Scientist: An arginine on a strand of the target meets the starting nanobody through both its backbone and its side chain. That target is the small ubiquitin-related modifier (SUMO) from Thalictroideae.

Target sequence: MSEAADDDHIKLKIKDQNGKEMFFRIKRTTELGKVIKTYCDRQAMDPKIVRFFCDGQRIRGSETPAELDMDDDVEIDAMIHQTGG

Starting nanobody: QVQLQESGGGLVQAGGSLRLSCAASGHTSSIGAIGWFRQAPGKEREFVGAIELKDDIESYADSVKDRFTISRDNAKNTVYLEMNNLKPEDTAVYYCAARLKWNIYQPGEPGFDYWGQGTQVTVSS

Folding the sequences together gives this model.
């Protein structure tokens, strides 16, 4: 049995303003800033112009899924912060 | 220098499972991520999934989430793509790719430096 590592993980998705989704499986202790950086790298986005929200609350990067008590399959919204653009 | 060798491709019936292997050799300590891509005839190469080797962060395209899983065996310098509930639309040549640790992404540029030769996966109905 090797379930201990699986119990320490969650799945989450990051959804952009066009509805495009990318899915992640991470440890509950992973800083969300690392996930955000990976997302931005995959999407060829400048992280300085993108903000990330979970349930309307901005994610700053130092938070972990464990600290936020996130459920599996949580949705994070990626929003380019250029109003009217 | 990094060399990547895919294996495990073949013919499988819809609903079936297949596991692809990506064996890395050469300067493997320089690898920061291993990714999987695929290209069907007449289509552009598309991202399937990747794993960041430092943090074990796994990422997946929507089309394969919940059906494909990336795993690895550090003792063998091998990353696997476990494909379940295969569909005819999964038919493609599958490539593994490596991103070096020091490679700095630029906006608008893909981030993988080395590519394998590909392995054919054919899913029959």
């Amino acid at each position: 049995m090797s379930e201990a590592a699986d119990d320490d993980h969650i799945k989450l998705k990051i959804k952009d303003q066009n509805g495009k989704e990318m899915f992640f499986r991470i440890k509950r202790t992973t800083e969300l800033g690392k996930v955000i950086k990976t997302y931005c790298d995959r999407q060829a986005m400048d992280p300085k112009i993108v903000r990330f929200f979970c349930d309307g609350q901005r994610i700053r990067g130092s938070e972990t899924p464990a600290e936020l008590d996130m459920d599996d399959d949580v949705e994070i919204d990626a929003m380019i912060h250029q109003t009217g653009g | 220098q990094v060399q990547l060798q895919e294996s495990g491709g073949g013919l499988v019936q819809a609903g079936g499972s297949l596991r692809l292997s990506c064996a890395a050799s050469g300067h493997t300590s320089s690898i920061g991520a291993i990714g999987w891509f695929r290209q069907a005839p007449g289509k552009e190469r598309e991202f399937v999934g990747a794993i960041e080797l430092k943090d074990d962060i796994e990422s997946y395209a929507d089309s394969v989430k919940d059906r494909f899983t990336i795993s690895r065996d550090n003792a063998k310098n091998t990353v696997y793509l476990e494909m379940n509930n295969l569909k005819p639309e999964d038919t493609a040549v599958y490539y593994c790719a490596a991103r070096l640790k020091w490679n700095i992404y630029q906006p608008g540029e893909p981030g993988f430096d080395y590519w394998g030769q590909g392995t054919q996966v054919t899913v029959s109905s």

How does the binder sit, numbering sequentially along each chain rather than by an antibody scheme?

Colleague: The arginine is the target's R25. The binder's CDR2 and adjoining framework run along that strand, with backbone hydrogen bonds from E58 to R25 and from Y60 to F23. CDR3 lies near the target helix bearing R42. Every structure and outcome here reflects a computed view of the interface, and none is a laboratory measurement.

Scientist: With the starting design as the reference, what does E52->K + Y105->Q do?

Colleague: It comes out far behind in the prediction. In CDR2, E52 rests against the target's T38, while Y105 in CDR3 has no steady partner. The mutant has no reliable pose. A lysine near the target's basic K34 and R42 may be unwelcome, but the two substitutions can't be separated.

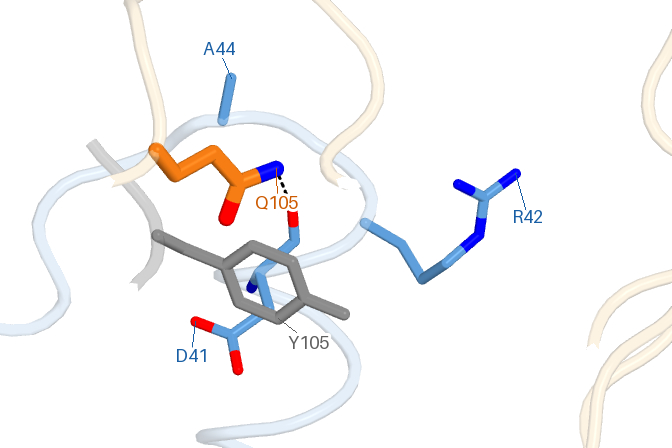
Y105->Q beside the target's D41, R42 and A44, with the old side chain gray, the new one orange and target residues blue. The close-ups each come from a single predicted structure, whose polar contacts are dashed; the text goes by what most predictions agree on, which may be fewer bonds.

Scientist: And E58->L, in CDR2?

Colleague: That is predicted to diminish binding sharply. Besides its backbone bond, the glutamate lies along the target's R25 and forms a salt bridge with it. Leucine cannot pair with that charge, which may be why no dependable pose remains.

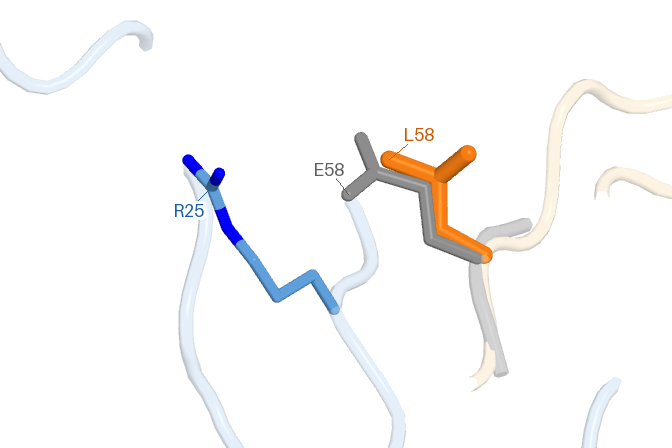
E58->L next to the target's R25.

Scientist: What about I57->N + P107->R?

Colleague: The pair is predicted to be strongly deleterious, and the binder's placement becomes uncertain. I57 in CDR2 nestles among the target's I26, T30, K34 and V35, whereas P107 in CDR3 only grazes A44. I suspect the polar asparagine in a largely hydrophobic groove, though the arginine could contribute.

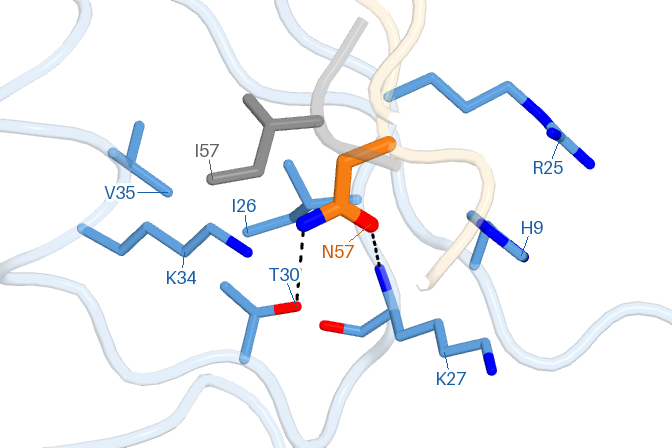
I57->N among the target's I26, T30, K34 and V35.

Scientist: How does I57->Y fare?

Colleague: It falls far behind in the prediction, with no trustworthy pose. Tyrosine offers plenty of nonpolar surface, but its long, flat ring probably cannot fit between the target's strand and helix where the compact isoleucine does.

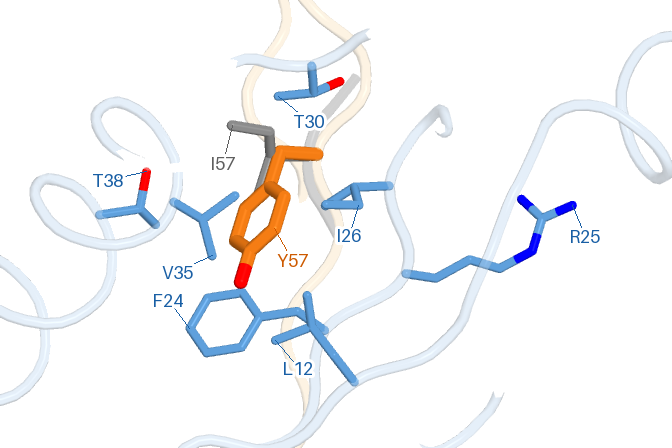
I57->Y laid onto the reference pose, near the target's F24, I26, V35 and T38.

Scientist: Then S59->D + F112->L?

Colleague: Predicted binding drops steeply, and the pose is unresolved. S59 in CDR2 touches the target's M22 and F24, and F112 in CDR3 leans on R42. A short carboxylate could be stranded against those nonpolar side chains, or the lost ring could matter.

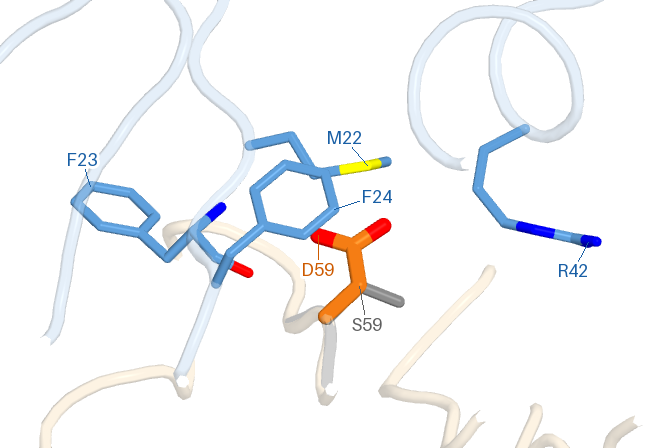
S59->D laid onto the reference pose, by the target's M22, F24 and R42.

Scientist: What happens with S59->E?

Colleague: It is predicted to boost binding, and it becomes the reference. Glutamate keeps the contacts with the target's M22 and F24 and adds a salt bridge to R42. Being a carbon longer than aspartate, it plausibly carries its charge beyond the nonpolar patch. The gain comes even though the binder's F47 leaves M22, F112 leaves R42, and D66 approaches the target's like-charged D73.

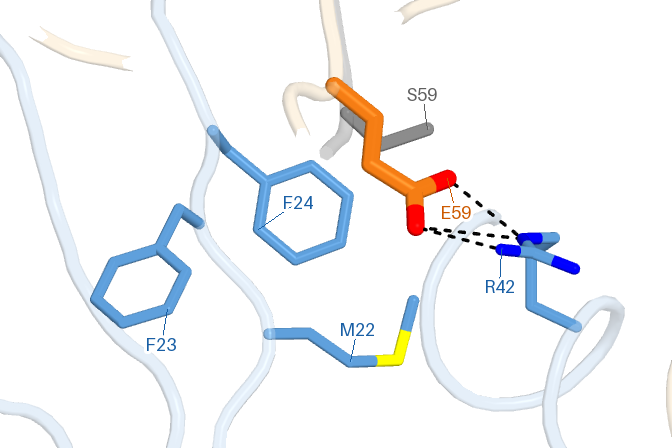
S59->E with the target's M22, F23, F24 and R42.

Scientist: On that background, I57->D?

Colleague: The prediction puts it far behind, without a credible pose. Here the isoleucine contacts the target's F24, I26, K34 and V35. Burying a charge there is presumably too costly, even with a lysine nearby.

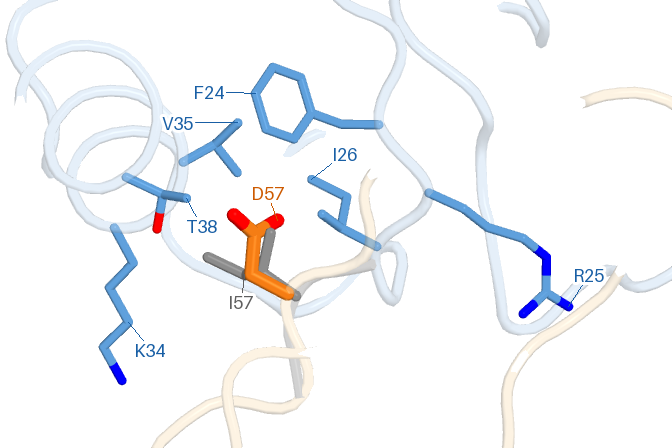
I57->D laid onto the reference pose, among the target's F24, I26, K34 and V35.

Scientist: What does P107->A do in CDR3?

Colleague: It is predicted to be neutral, so the reference stays. Proline rests on the target's A44 and alanine has no steady contact, which suggests that touch is worth little.

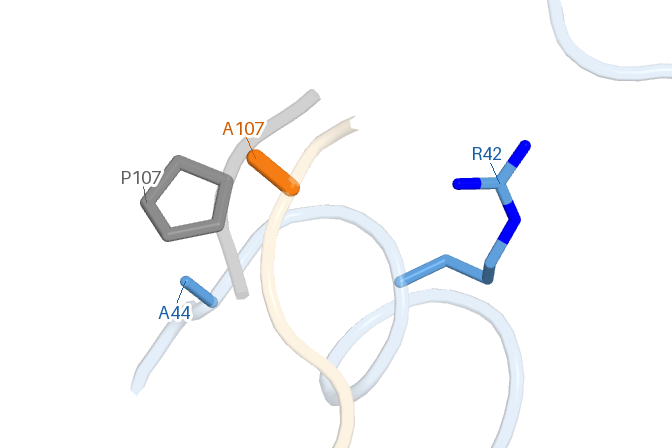
P107->A near the target's R42 and A44.

Scientist: And D55->N + P110->D?

Colleague: Together they are predicted to weaken binding greatly. In CDR2, D55 only brushes the target's K34 in this reference, and asparagine brushes K34 and T38. In CDR3, P110 skims R42, while aspartate finds no partner. Such faint contacts don't explain the drop, though lost attraction to K34 or a less rigid loop might.

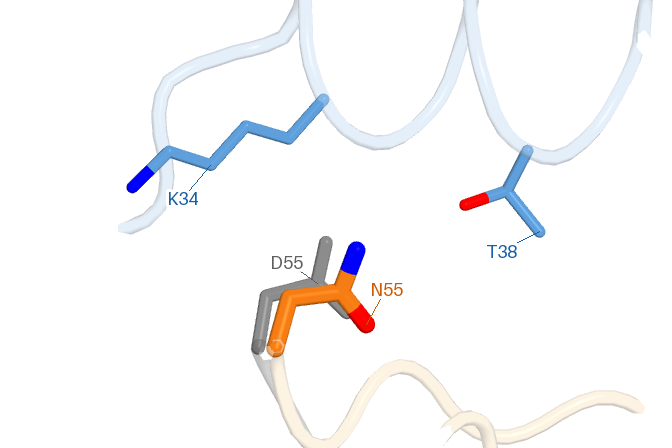
D55->N beside the target's K34 and T38.

Scientist: How about I104->R + Y105->G, both in CDR3?

Colleague: This mutant comes out ahead in the prediction and takes over as the reference. I104 hardly reaches the target's D41, but arginine forms a salt bridge with it, while glycine gives up the tyrosine's contact with that same aspartate. A positive partner seems to suit D41 better than a ring, although the credit belongs to the pair.

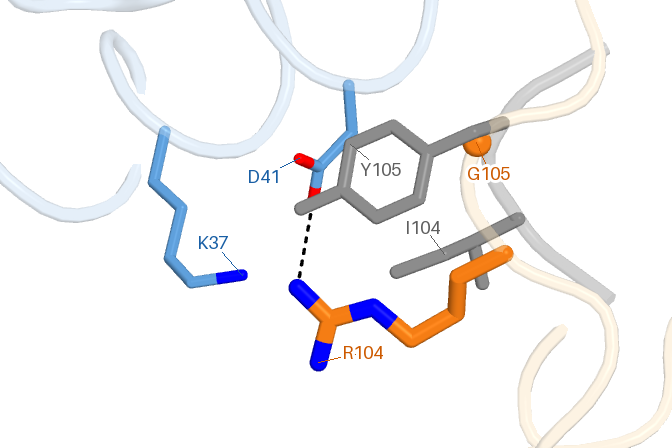
I104->R + Y105->G near the target's K37 and D41.

Scientist: What of E58->R + E59->L?

Colleague: That is predicted to be deleterious. R58 keeps the backbone bond to the target's R25 but loses the side-chain packing and salt bridge. L59 contacts M22, F24, T38 and R42, with no charge to offer the arginine. The binder's D55 gains a bridge to K34 and D66 moves away from D73, but these apparently don't make up for losing both acids.

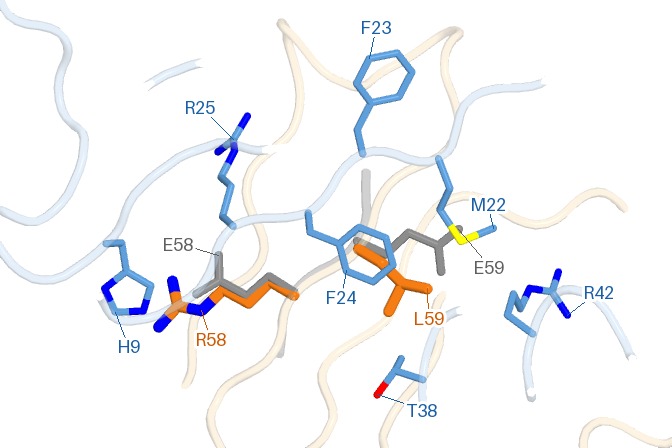
E58->R + E59->L facing the target's M22, F24, R25, T38 and R42.

Scientist: And Q106->M, in CDR3?

Colleague: The prediction is essentially unchanged. Glutamine just grazes the target's D41, and methionine has no steady contact. A salt bridge appears between the binder's D56 and the target's K27 without evident benefit, and the reference stands.

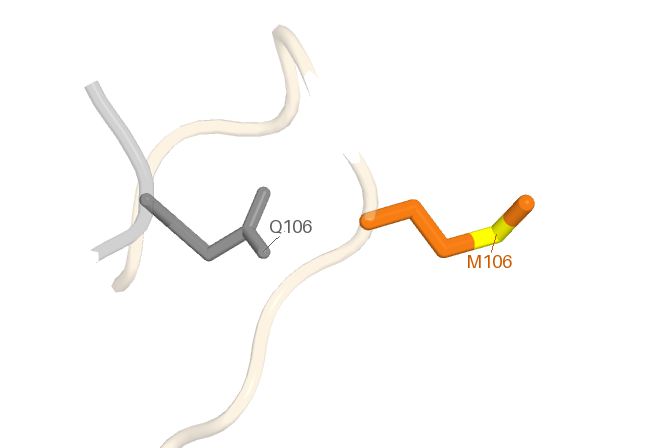
Q106->M with the old binder laid onto the new pose and no target residue close enough to draw.

Scientist: What does W102->G + E109->P give?

Colleague: It is predicted to be beneficial, making it the new reference. Neither CDR3 position holds a steady contact with the target before or after, so contacts don't explain the gain. The substitutions may alter which shapes the loop prefers, but that is conjecture.

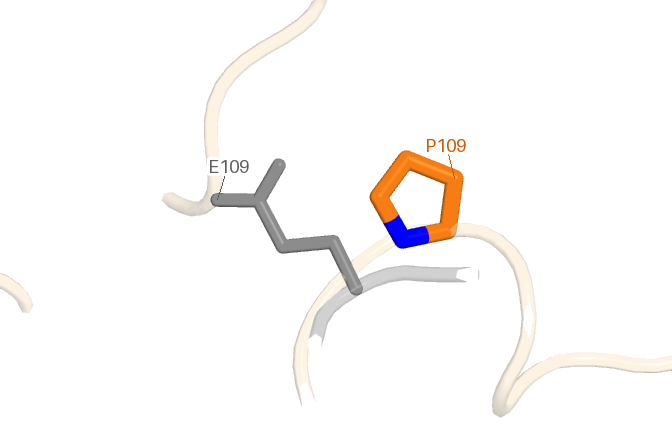
E109->P, with no target residue close enough to draw.

Scientist: How does P107->Y compare?

Colleague: It comes out level in the prediction and isn't kept. Proline now lightly touches the target's R42, and tyrosine makes no lasting contact. With alanine also tolerated, this position appears to contribute little.

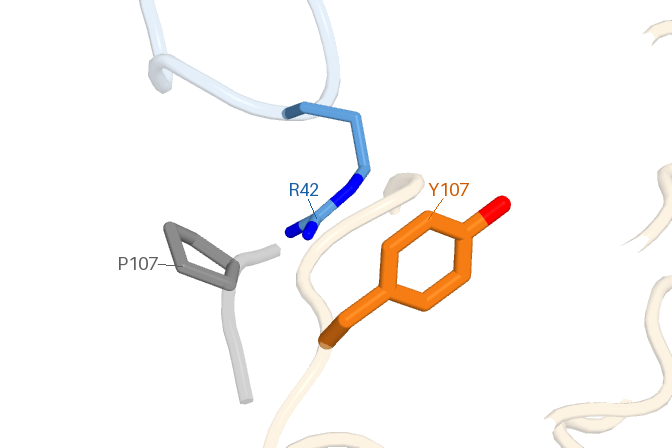
P107->Y near the target's R42.

Scientist: And I57->L + E58->S?

Colleague: Predicted binding is greatly diminished, and no pose is convincing. Serine cannot form the salt bridge with the target's R25. Leucine is as hydrophobic as isoleucine but branches differently, so it may fit poorly among F24, I26, T30, K34 and V35. Either or both could be responsible.

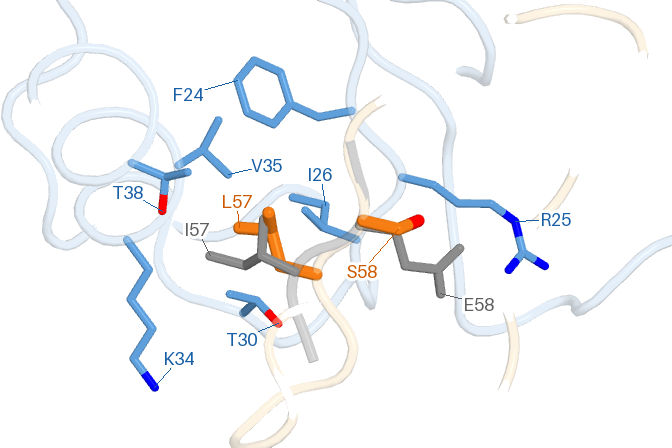
I57->L + E58->S by the target's F24, R25, I26, K34 and V35.

Scientist: What about E58->S + R104->I?

Colleague: It comes out behind in the prediction. S58 retains the backbone pairing with the target's R25 and adds a hydrogen bond to that backbone, and the binder's T69 settles against R25, but the salt bridge is gone. R104 only skirts D41 in this reference, and isoleucine lies against it. The lost bridge is the likelier cause. Since a pose survives with S58 here, L57 probably added to the previous mutant's trouble.

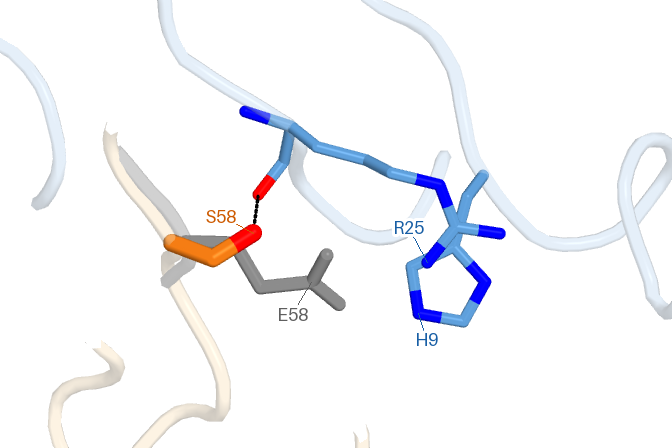
E58->S beside the target's H9 and R25.

Scientist: Which design is best overall?

Colleague: The one carrying S59->E + W102->G + I104->R + Y105->G + E109->P. It comes out far ahead of the start in the prediction, with a confidently modelled interface.

Final sequence: QVQLQESGGGLVQAGGSLRLSCAASGHTSSIGAIGWFRQAPGKEREFVGAIELKDDIEEYADSVKDRFTISRDNAKNTVYLEMNNLKPEDTAVYYCAARLKGNRGQPGPPGFDYWGQGTQVTVSS

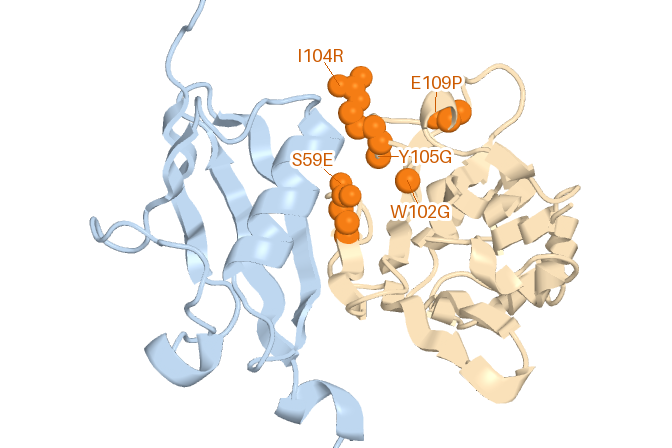
The final complex, with the target pale blue, the binder pale orange and side chains that differ from the start as orange spheres.

Scientist: So what does this target want from a binder?

Colleague: The predictions favor a CDR2 segment that pairs with the target's strand, through backbone bonds from E58 to R25 and framework Y60 to F23. They favor isoleucine at 57, in the groove formed by F24, I26, T30, K34 and V35. They also favor glutamate at 58 for R25, and glutamate at 59 to lie across M22 and F24 and reach R42. In the framework, D62 and K65 flank the target's F23 and D66 pairs with K11, though no mutant tests them.

CDR3 offers more freedom, notably at 106 and 107. Arginine at 104 with glycine at 105 is favored, but its bridge to the target's D41 does not persist in the final model. The predictions argue against a charged or bulky residue at 57, and against giving up the acids at 58 and 59. Even leucine at 57 and aspartate at 59 deserve caution, though each appears only alongside another substitution.